# Shaping a nanobody against the transferase Sfp

The target is the 4'-phosphopantetheinyl transferase Sfp from Streptomyces.

Target sequence: MSAAAVVGGDPVTGTADVWLLPEHAIDAFAAECGGEGLLSEDERTRMARLLRPADRKRFLARRMLCRFALSARTGRPLGEWRFTIAPHGRPEPEPGTDGLRFSLADTRGLVVCAVTAGRACGIDVEQTSVSAESAHHISRFFASEELLELSALDPDALVARVGELWVLKEAYLKAQGTGLHRSLAGFSFAPRGPTGAGRITVRDSVRPGAWTFELFRPGPDHLVALAVEGDDRAAVRQTWLTGSGKPTDPRRGDGP

Starting nanobody, numbered sequentially along the chain: DVQLVESGGGLVQPGGSLRLSCAASGRTFSLRIMGWFRQAPGKEREFVVAISVLGSTDDAVSLEGRFTISRDNAKNTVYLQINSLRPEDTAVYYCASSPSRSLDGSALLDDYDYWGQGTLVTVSS

Structure prediction before any mutation:
């Protein structure tokens, strides 16, 4: 099976491709992509420094997934992508990536990758199980407006909302691409109504700009946030990778 | 300035249990991944377990769940519970802190920018 059979996506610049790789599918997915053979010399050197097989597996999964996701968007072969390596081991696209942006995140059970064209993006994923103690701890670092919203919620709703705010804030910070931590109190997400319907918006007077957000649950154990630069809501195209990685047609990117 | 301080090491018998503590400051604890590493005599430092701000954990597969991390956010303290101790668990155990808020990539030594002095655990043979 070849990832070259996966061909570019929707020509509309408002589409964000989100790829979901369950942890149990990593070995098969990496083998189908070509495994370690696709890694650059720098990536191989970095992987060789990892002491545990599980860490090497996760490293390989992230490096194959971003290549796969970029190739699915463009039709470019998996082996042609070049990256610079950030100090913490994260790949960053080299100049000339055809205007593509991507963001990676993983947590126990799931690896995710988002790809956009011409718009900065950030994605984050977290498990939905959060203790009340952890929720109260991290909420102290949120903006005053968010604390006001939280103060009106009963305990279970508060815990759930803190999880949402956390993953939204992390996705937003990733999308800004600075590599620096900002205070989580320095920007605020608007309160959600009882149904959770409506557009997710952020107020950020320090770094003003237009952003759109999506918040979704790809399964019962995970919560995902996506931030995309711009005024127009991104059409999100979610695709689960089963480990086979075989779309029925290279040009479609969807299942049959 | 005290950054991370481990305590609770000592001599234990095989099959025993031990609880290590790591006292941190707000700067080394708040909104940060906390982790435990160990270094056996003559070996490289290796990852044991980490815990996110939200309480999600990531542990070394080879440890088979014998090592449990927890954090007490009110006290800026992280704990390592070690059960069913074996002689091969003899090592200096290090507490570490990473600026990352998620477990993405948390097993790399280079991701941790604060380290404690270590506490020695000796399991008699």
């Amino acid at each position: 099976m070849s990832a070259a059979a996966v061909v570019g996506g929707d020509p509309v610049t408002g589409t964000a491709d989100v790829w979901l790789l369950p942890e149990h599918a990593i070995d098969a997915f990496a083998a189908e992509c070509g495994g370690e053979g696709l890694l650059s010399e720098d990536e191989r050197t970095r992987m060789a420094r990892l002491l545990r097989p599980a860490d090497r597996k996760r490293f390989l999964a992230r490096r194959m997934l971003c290549r796969f996701a970029l190739s699915a968007r463009t039709g470019r072969p998996l082996g042609e992508w070049r990256f610079t390596i950030a100090p913490h081991g994260r790949p960053e696209p080299e100049p000339g990536t055809d205007g593509l942006r991507f963001s990676l995140a993983d947590t126990r059970g799931l690896v995710v990758c988002a790809v956009t064209a011409g718009r900065a993006c950030g994605i984050d994923v977290e498990q939905t199980s959060v203790s009340a103690e952890s929720a109260h701890h991290i909420s102290r670092f949120f903006a005053s407006e968010e604390l006001l919203e939280l103060s009106a919620l009963d305990p279970d709703a508060l815990v759930a909302r803190v999880g949402e705010l956390w993953v939204l804030k992390e996705a937003y910070l990733k999308a800004q691409g600075t590599g620096l931590h900002r205070s989580l109190a320095g920007f605020s997400f608007a309160p959600r109504g009882p149904t959770g319907a409506g557009r997710i918006t952020v107020r950020d007077s320090v770094r003003p700009g237009a952003w759109t957000f999506e918040l979704f649950r790809p399964g019962p154990d995970h919560l995902v946030a996506l931030a995309v630069e711009g005024d127009d809501r991104a059409a999100v195209r979610q695709t689960w990778l089963t480990g086979s990685g075989k779309p029925t047609d290279p040009r479609r990117g969807d299942g049959p | 300035d005290v950054q991370l301080v481990e305590s609770g090491g000592g001599l234990v018998q095989p099959g025993g249990s031990l609880r290590l503590s790591c006292a941190a400051s707000g700067r080394t604890f708040s909104l940060r991944i906390m982790g435990w590493f160990r270094q056996a005599p003559g070996k490289e430092r290796e990852f044991v377990v980490a815990i996110s701000v939200l309480g999600s954990t990531d542990d070394a597969v080879s440890l088979e769940g014998r090592f449990t991390i927890s954090r007490d956010n009110a006290k800026n303290t992280v704990y390592l519970q070690i059960n069913s101790l074996r002689p091969e668990d003899t090592a200096v155990y290090y507490c570490a802190s990473s600026p990352s808020r998620s477990l993405d990539g948390s097993a790399l030594l280079d991701d941790y920018d604060y380290w404690g002095q270590g506490t020695l655990v000796t399991v008699s043979s």

Every structure and every effect on binding we discuss comes from computation, not from experiment.

## CDR1 and the middle of CDR3

We begin with L31Y in the binder's CDR1, where the leucine nestles among the target's I138, F141, W166 and L184. Within the binder, this change greatly decreases predicted affinity for the target. The mutant has no reliable placement, so we cannot read its contacts, but a larger ring with a polar tip may not fit this hydrophobic patch.

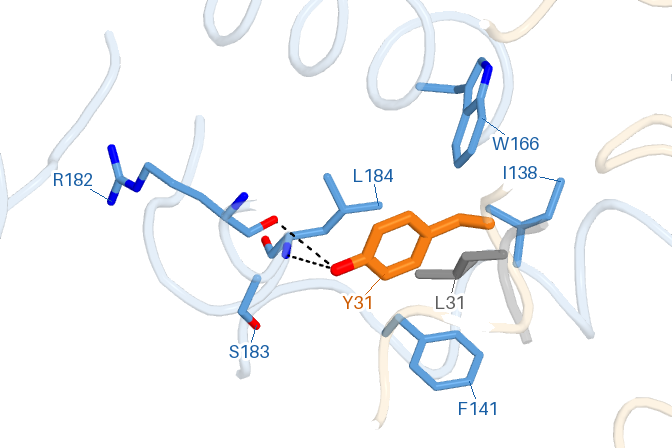
L31Y beside target I138, F141, W166 and L184, with the old side chain gray, the new one orange and target residues blue. Throughout, dashed lines are the polar contacts of just the one model drawn; the discussion ignores those that don't recur across predictions.

Next is R101D in CDR3. The arginine lies against the target's W166, forms a salt bridge with E170 and hydrogen-bonds to the backbone of R182. Assuming the binder acquires R101D, the complex is predicted to be less stable. The aspartate pairs with the target's K174, but it also sits near the acidic D124 and E170. We have probably traded attraction for repulsion.

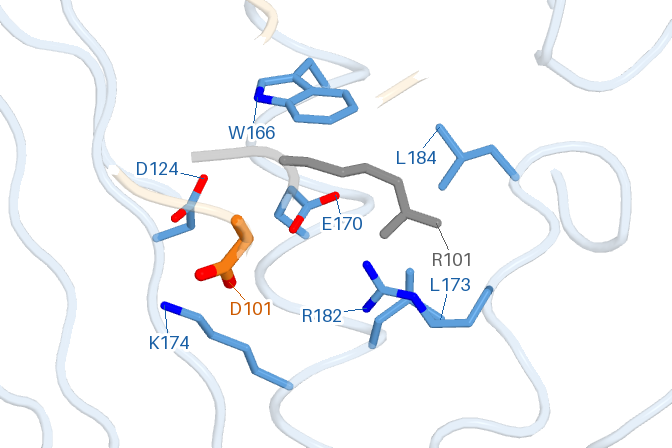
R101D with target D124, W166, E170, K174 and R182.

R101N replaces that same arginine, the partner of target E170, with a neutral amide. For the binder carrying R101N, the modelled association is disfavored relative to the running best, still our starting design. Asparagine touches the target's W166 and hydrogen-bonds to E170, but the salt bridge and the bond to R182 are gone. So avoiding repulsion seems insufficient: the site appears to want arginine's charge and reach.

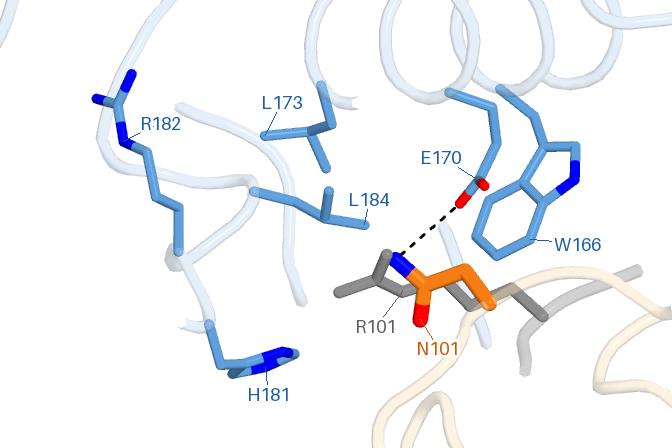
R101N with target W166, E170 and R182.

Now we pair V53F with R101W. The valine, in CDR2, rests on the target's I138 and W166, while the arginine bridges to E170. Following these mutations, the binder is expected to bind far more weakly. No dependable pose emerges. Crowding and the loss of charge are both plausible causes, and we cannot separate them.

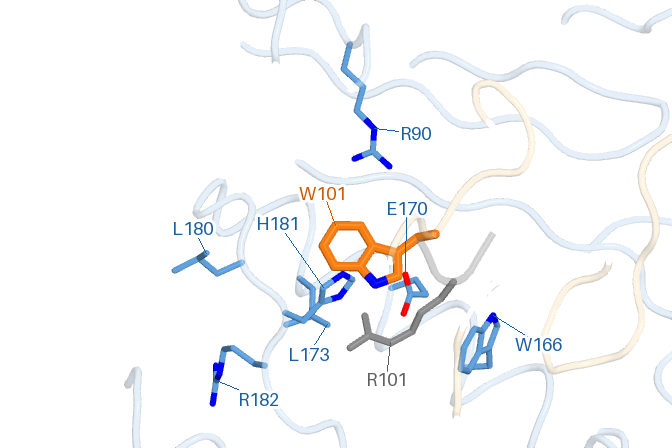
R101W, laid onto the earlier design's pose, with target W166, E170, L173 and R182.

## The polar contacts of CDR2 and CDR3

G105D adds a side chain at a CDR3 glycine that has no steady contact with the target. If the binder takes on G105D, its predicted engagement is essentially preserved. The aspartate forms a salt bridge with the target's R62, and binder D104 gains one with K174, while binder D59 loses its backbone hydrogen bond to target R52. The gains may be offset by that loss, or by the cost of burying charge. We keep the glycine.

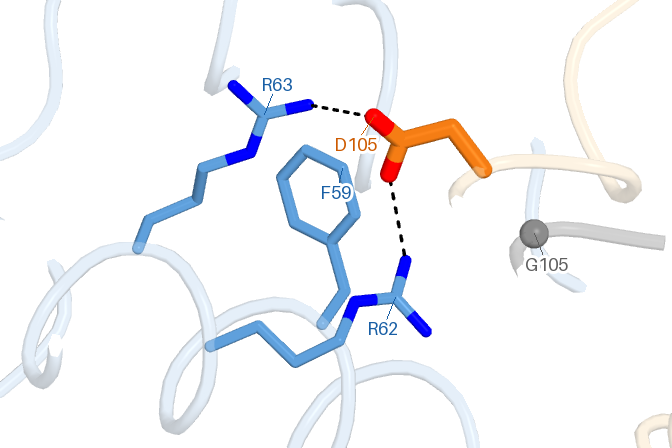
G105D with target F59, R62 and R63.

Our next mutant combines D58F and D111W. The binder's D58 forms a salt bridge with the target's R58, whereas D111 has no steady partner. Within the binder, these changes decrease computed affinity. The phenylalanine settles against the target's T107 and R108, the tryptophan only grazes R46, and the whole binder shifts. Other contacts form, but binder S30 leaves target F141 and binder L31 leaves target I138. Removing acids from this arginine-rich surface may be costly, though neither mutation is tested alone.

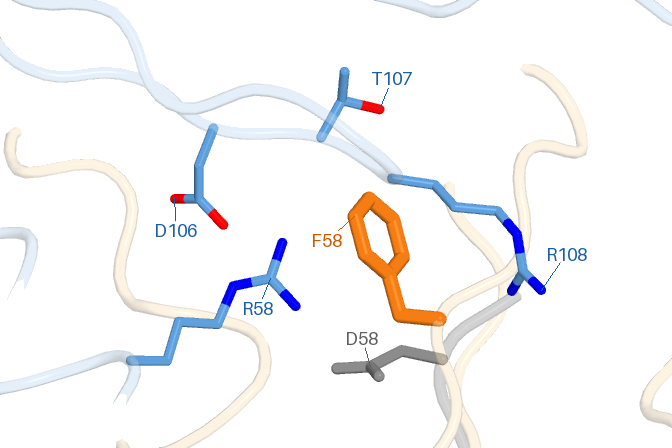
D58F with target R58, D106, T107 and R108.

Then come S56N and D104S together. The binder's S56 just brushes the target's Q127. Its D104 forms a salt bridge with target R62, but also presses against the like-charged D106. Assuming the binder acquires both mutations, the modelled complex is more stable, and this becomes the running best. N56 makes only light contact with the target's Q127 and S129, while S104 hydrogen-bonds to D106. Turning a repulsion into a hydrogen bond could be worth more than the lost salt bridge, but the credit belongs to the pair.

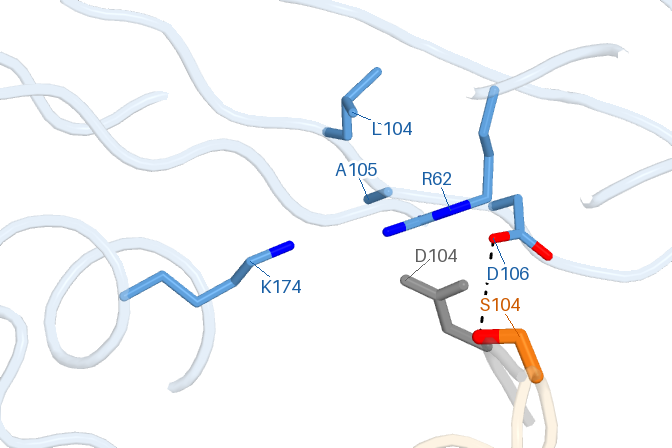
D104S with target R62, D106 and K174.

## The hydrophobic patch and its surroundings

Carrying N56 and S104 forward, we try V53Y with L109E. The valine touches the target's I138 and W166, and the leucine, in CDR3, has no steady contact. For the binder carrying both, predicted association is disfavored relative to the running best. The tyrosine lies against the target's H137, I138 and F141 but no longer reaches W166, and the glutamate forms a salt bridge with R49. Leaving W166 might outweigh the new charge pairing, although this mutant alone cannot tell us.

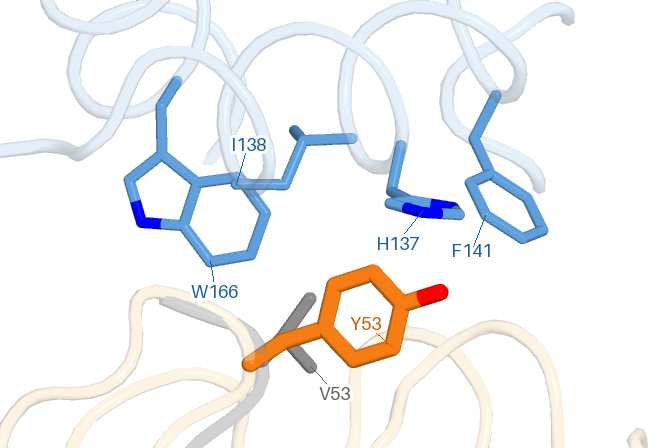
V53Y with target H137, I138, F141 and W166.

P99R alters a CDR3 proline that leans on the target's L180. Following P99R, the binder is predicted to bind about as strongly as before. Arginine leans on the same leucine and finds no acidic partner, which may be why it adds little. The proline stays.

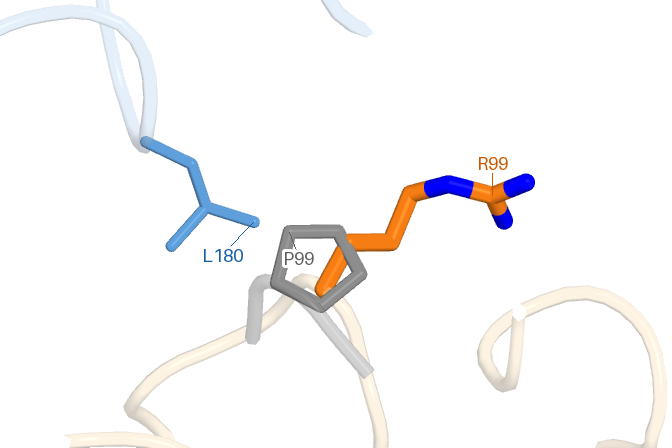
P99R with target L180.

Now take V53Y by itself, again replacing the valine that sits on the target's I138 and W166. If the binder takes on this mutation, its engagement is expected to be severely impaired. The model cannot place it with confidence. Tyrosine alone is enough to do harm, presumably because the space suits a small side chain.

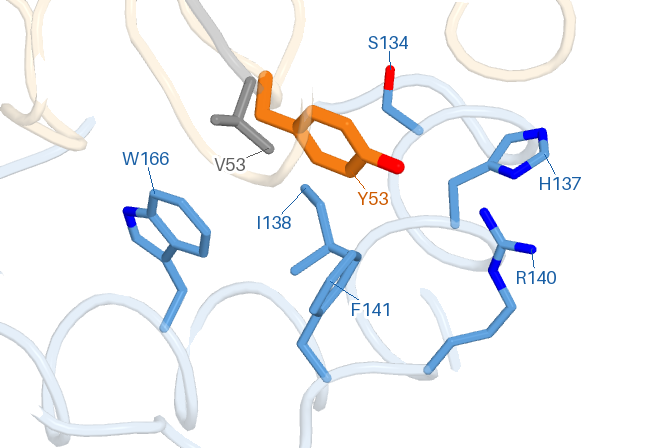
V53Y with target H137, I138, F141 and W166.

We next combine V53Y with S52N, changing both that valine and a neighboring serine with no steady target contact. Within the binder, the pair sharply decreases predicted affinity. Again there is no trustworthy pose. Asparagine does not rescue the tyrosine, and its own effect remains unknown.

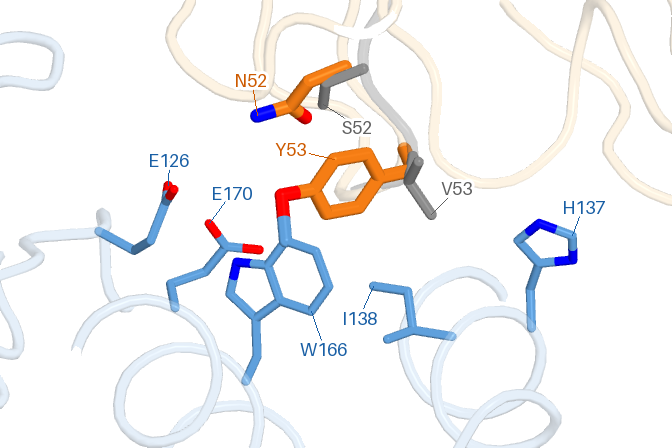
V53Y and S52N with target E126, H137, I138, W166 and E170.

Back in CDR1, S30I replaces a serine that touches the target's F141. Assuming the binder acquires S30I, the computed complex is much less stable. Isoleucine reaches both H137 and F141 on the target, but the binder's L31 comes away from I138 and W166. The extra bulk seems to lever its neighbor out of the patch.

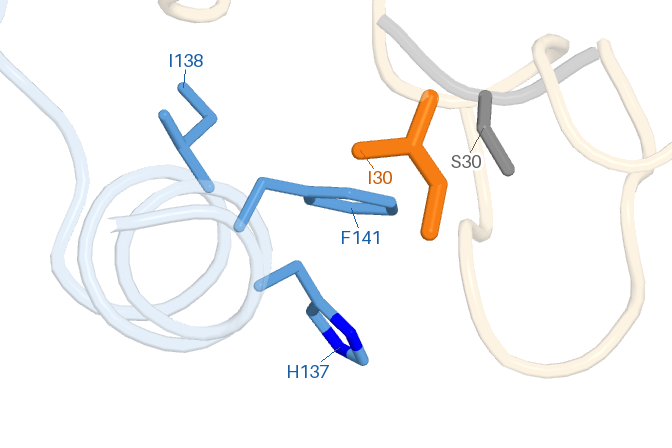
S30I with target H137, I138 and F141.

## Late CDR3 and the residues facing W166

S106A changes a binder serine that has no steady contact with the target. For the binder carrying S106A, predicted association is favored over the running best, so we adopt it. Alanine has no steady contact either, although binder N73 regains its packing against target E133. The contacts do not really explain the gain; an effect on loop shape is one possibility.

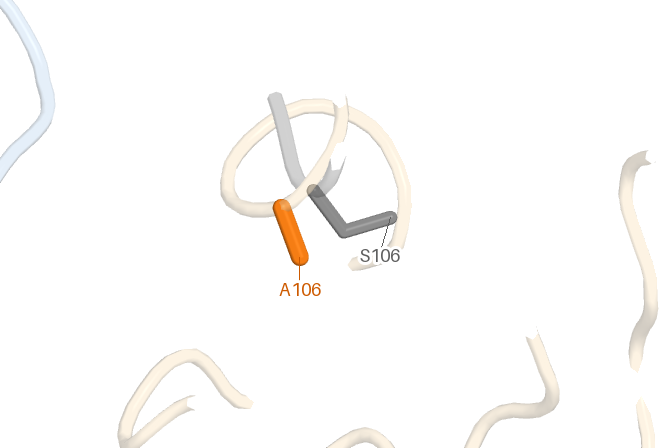
S106A, with no target residue close enough to be drawn.

With A106 in place, we return to V53Y. Here the valine touches the target's I138 and W166, and a backbone hydrogen bond links it to S134. Following V53Y, the binder is predicted to bind far more weakly. The ring again lies along the target's H137, I138 and F141, away from W166. Binder N73 lets go of target E133, and binder D58 loses a salt bridge to target R52. Every mutant with an aromatic residue at position 53 has lost ground, which suggests the ring cannot fit where valine does.

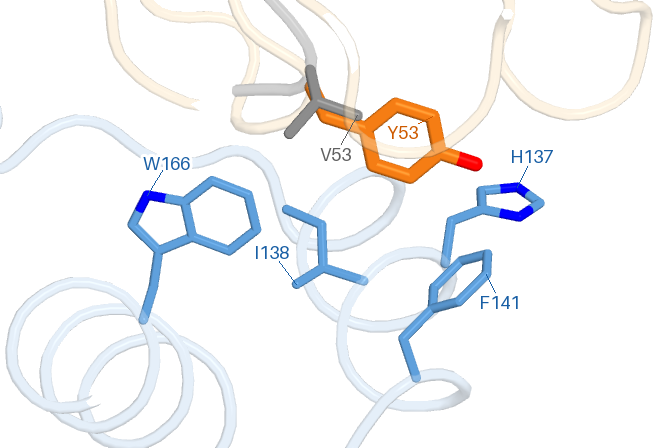
V53Y with target H137, I138, F141 and W166.

Now we try L109E alone, at the binder leucine that has no steady target partner. If the binder takes on L109E, its engagement is predicted to be enhanced, and this becomes the running best. The glutamate makes no steady contact, so the earlier salt bridge to target R49 cannot be our explanation. Elsewhere, binder L54 gains target I138, S104 hydrogen-bonds to target R62, and R101 leaves target W166. These small adjustments, or longer-range attraction to the target's arginines, may account for the gain.

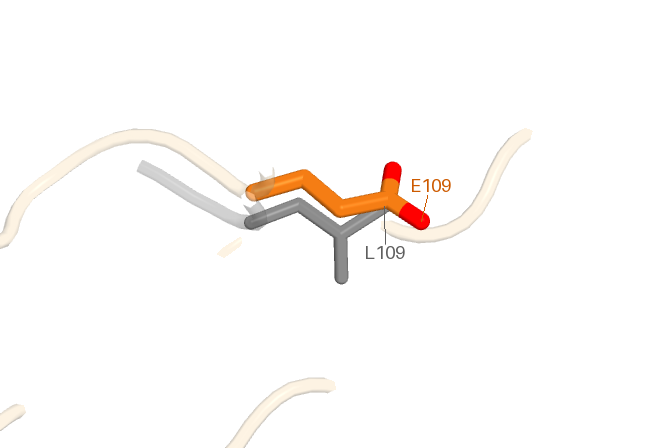
L109E, with no target residue close enough to be drawn.

On that background we combine L31G and D111S. The leucine touches the target's F141, W166 and L184, and the aspartate now forms a salt bridge with R46. Within the binder, these changes greatly decrease modelled affinity. No convincing pose is found. Hydrophobic packing and a charge pair are removed at once, and either could matter.

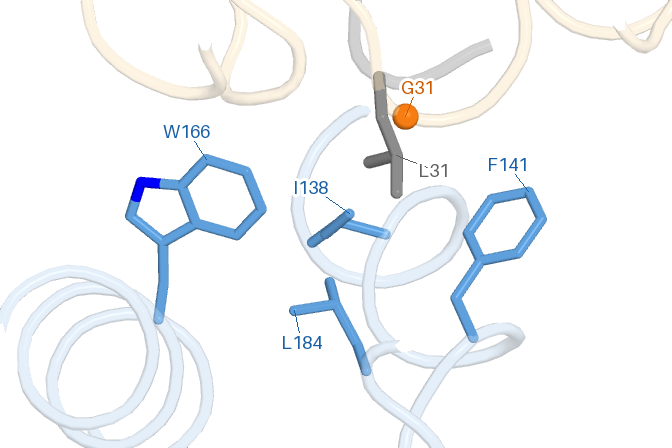
L31G with target I138, F141, W166 and L184.

L31G alone removes the same leucine from the target's F141, W166 and L184, leaving binder D111 intact. Assuming the binder acquires it, the complex is expected to be far less stable. Glycine only skims the target's H137 and F141, so losing the leucine suffices for a large drop. Since tyrosine also fares badly, this position seems to need a hydrophobic side chain of about leucine's size.

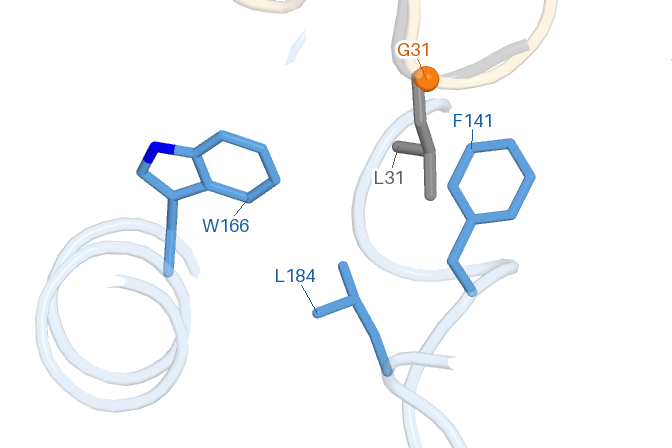
L31G with target F141, W166 and L184.

## What the target's surface asks for

The best design overall carries S56N, D104S, S106A and L109E. It is predicted to bind far better than the start, and its interface is modelled with confidence.

Final sequence: DVQLVESGGGLVQPGGSLRLSCAASGRTFSLRIMGWFRQAPGKEREFVVAISVLGNTDDAVSLEGRFTISRDNAKNTVYLQINSLRPEDTAVYYCASSPSRSLSGAALEDDYDYWGQGTLVTVSS

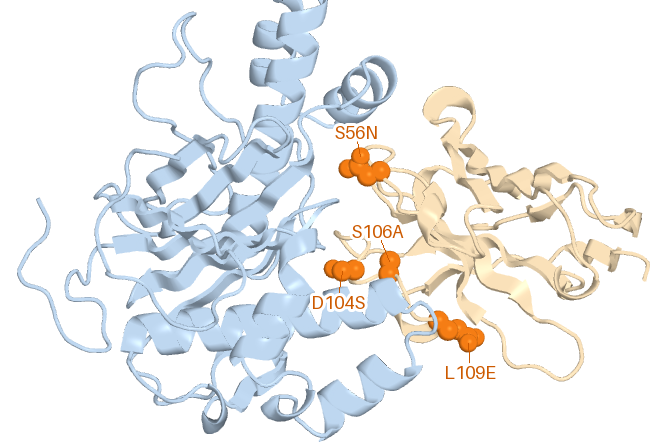
The final complex, with the target pale blue, the binder pale orange and side chains that differ from the start as orange spheres.

The predictions favor snug aliphatic side chains on the target's hydrophobic patch around I138, F141, W166 and L184. That means leucine at binder position 31 and valine at 53, with a small serine beside them at 30. The binder's L54 and L108 also supply packing, though neither is varied here.

They also favor matching charges locally. Arginine at binder position 101 suits the target's E170, and serine at 104, introduced together with N56, hydrogen-bonds to the target's R62 and D106. The binder's acidic D58, D110 and D111 meet the target's R52, R58, R49 and R46, although their individual worth is not isolated. Alanine at 106 and glutamate at 109 help in the models without steady contacts of their own.

What the predictions disfavor is an aromatic ring at binder position 53, tyrosine or glycine at 31, added bulk at 30, and loss of the positive charge at 101. A new contact is no guarantee of a predicted gain, especially when it displaces packing that is already there.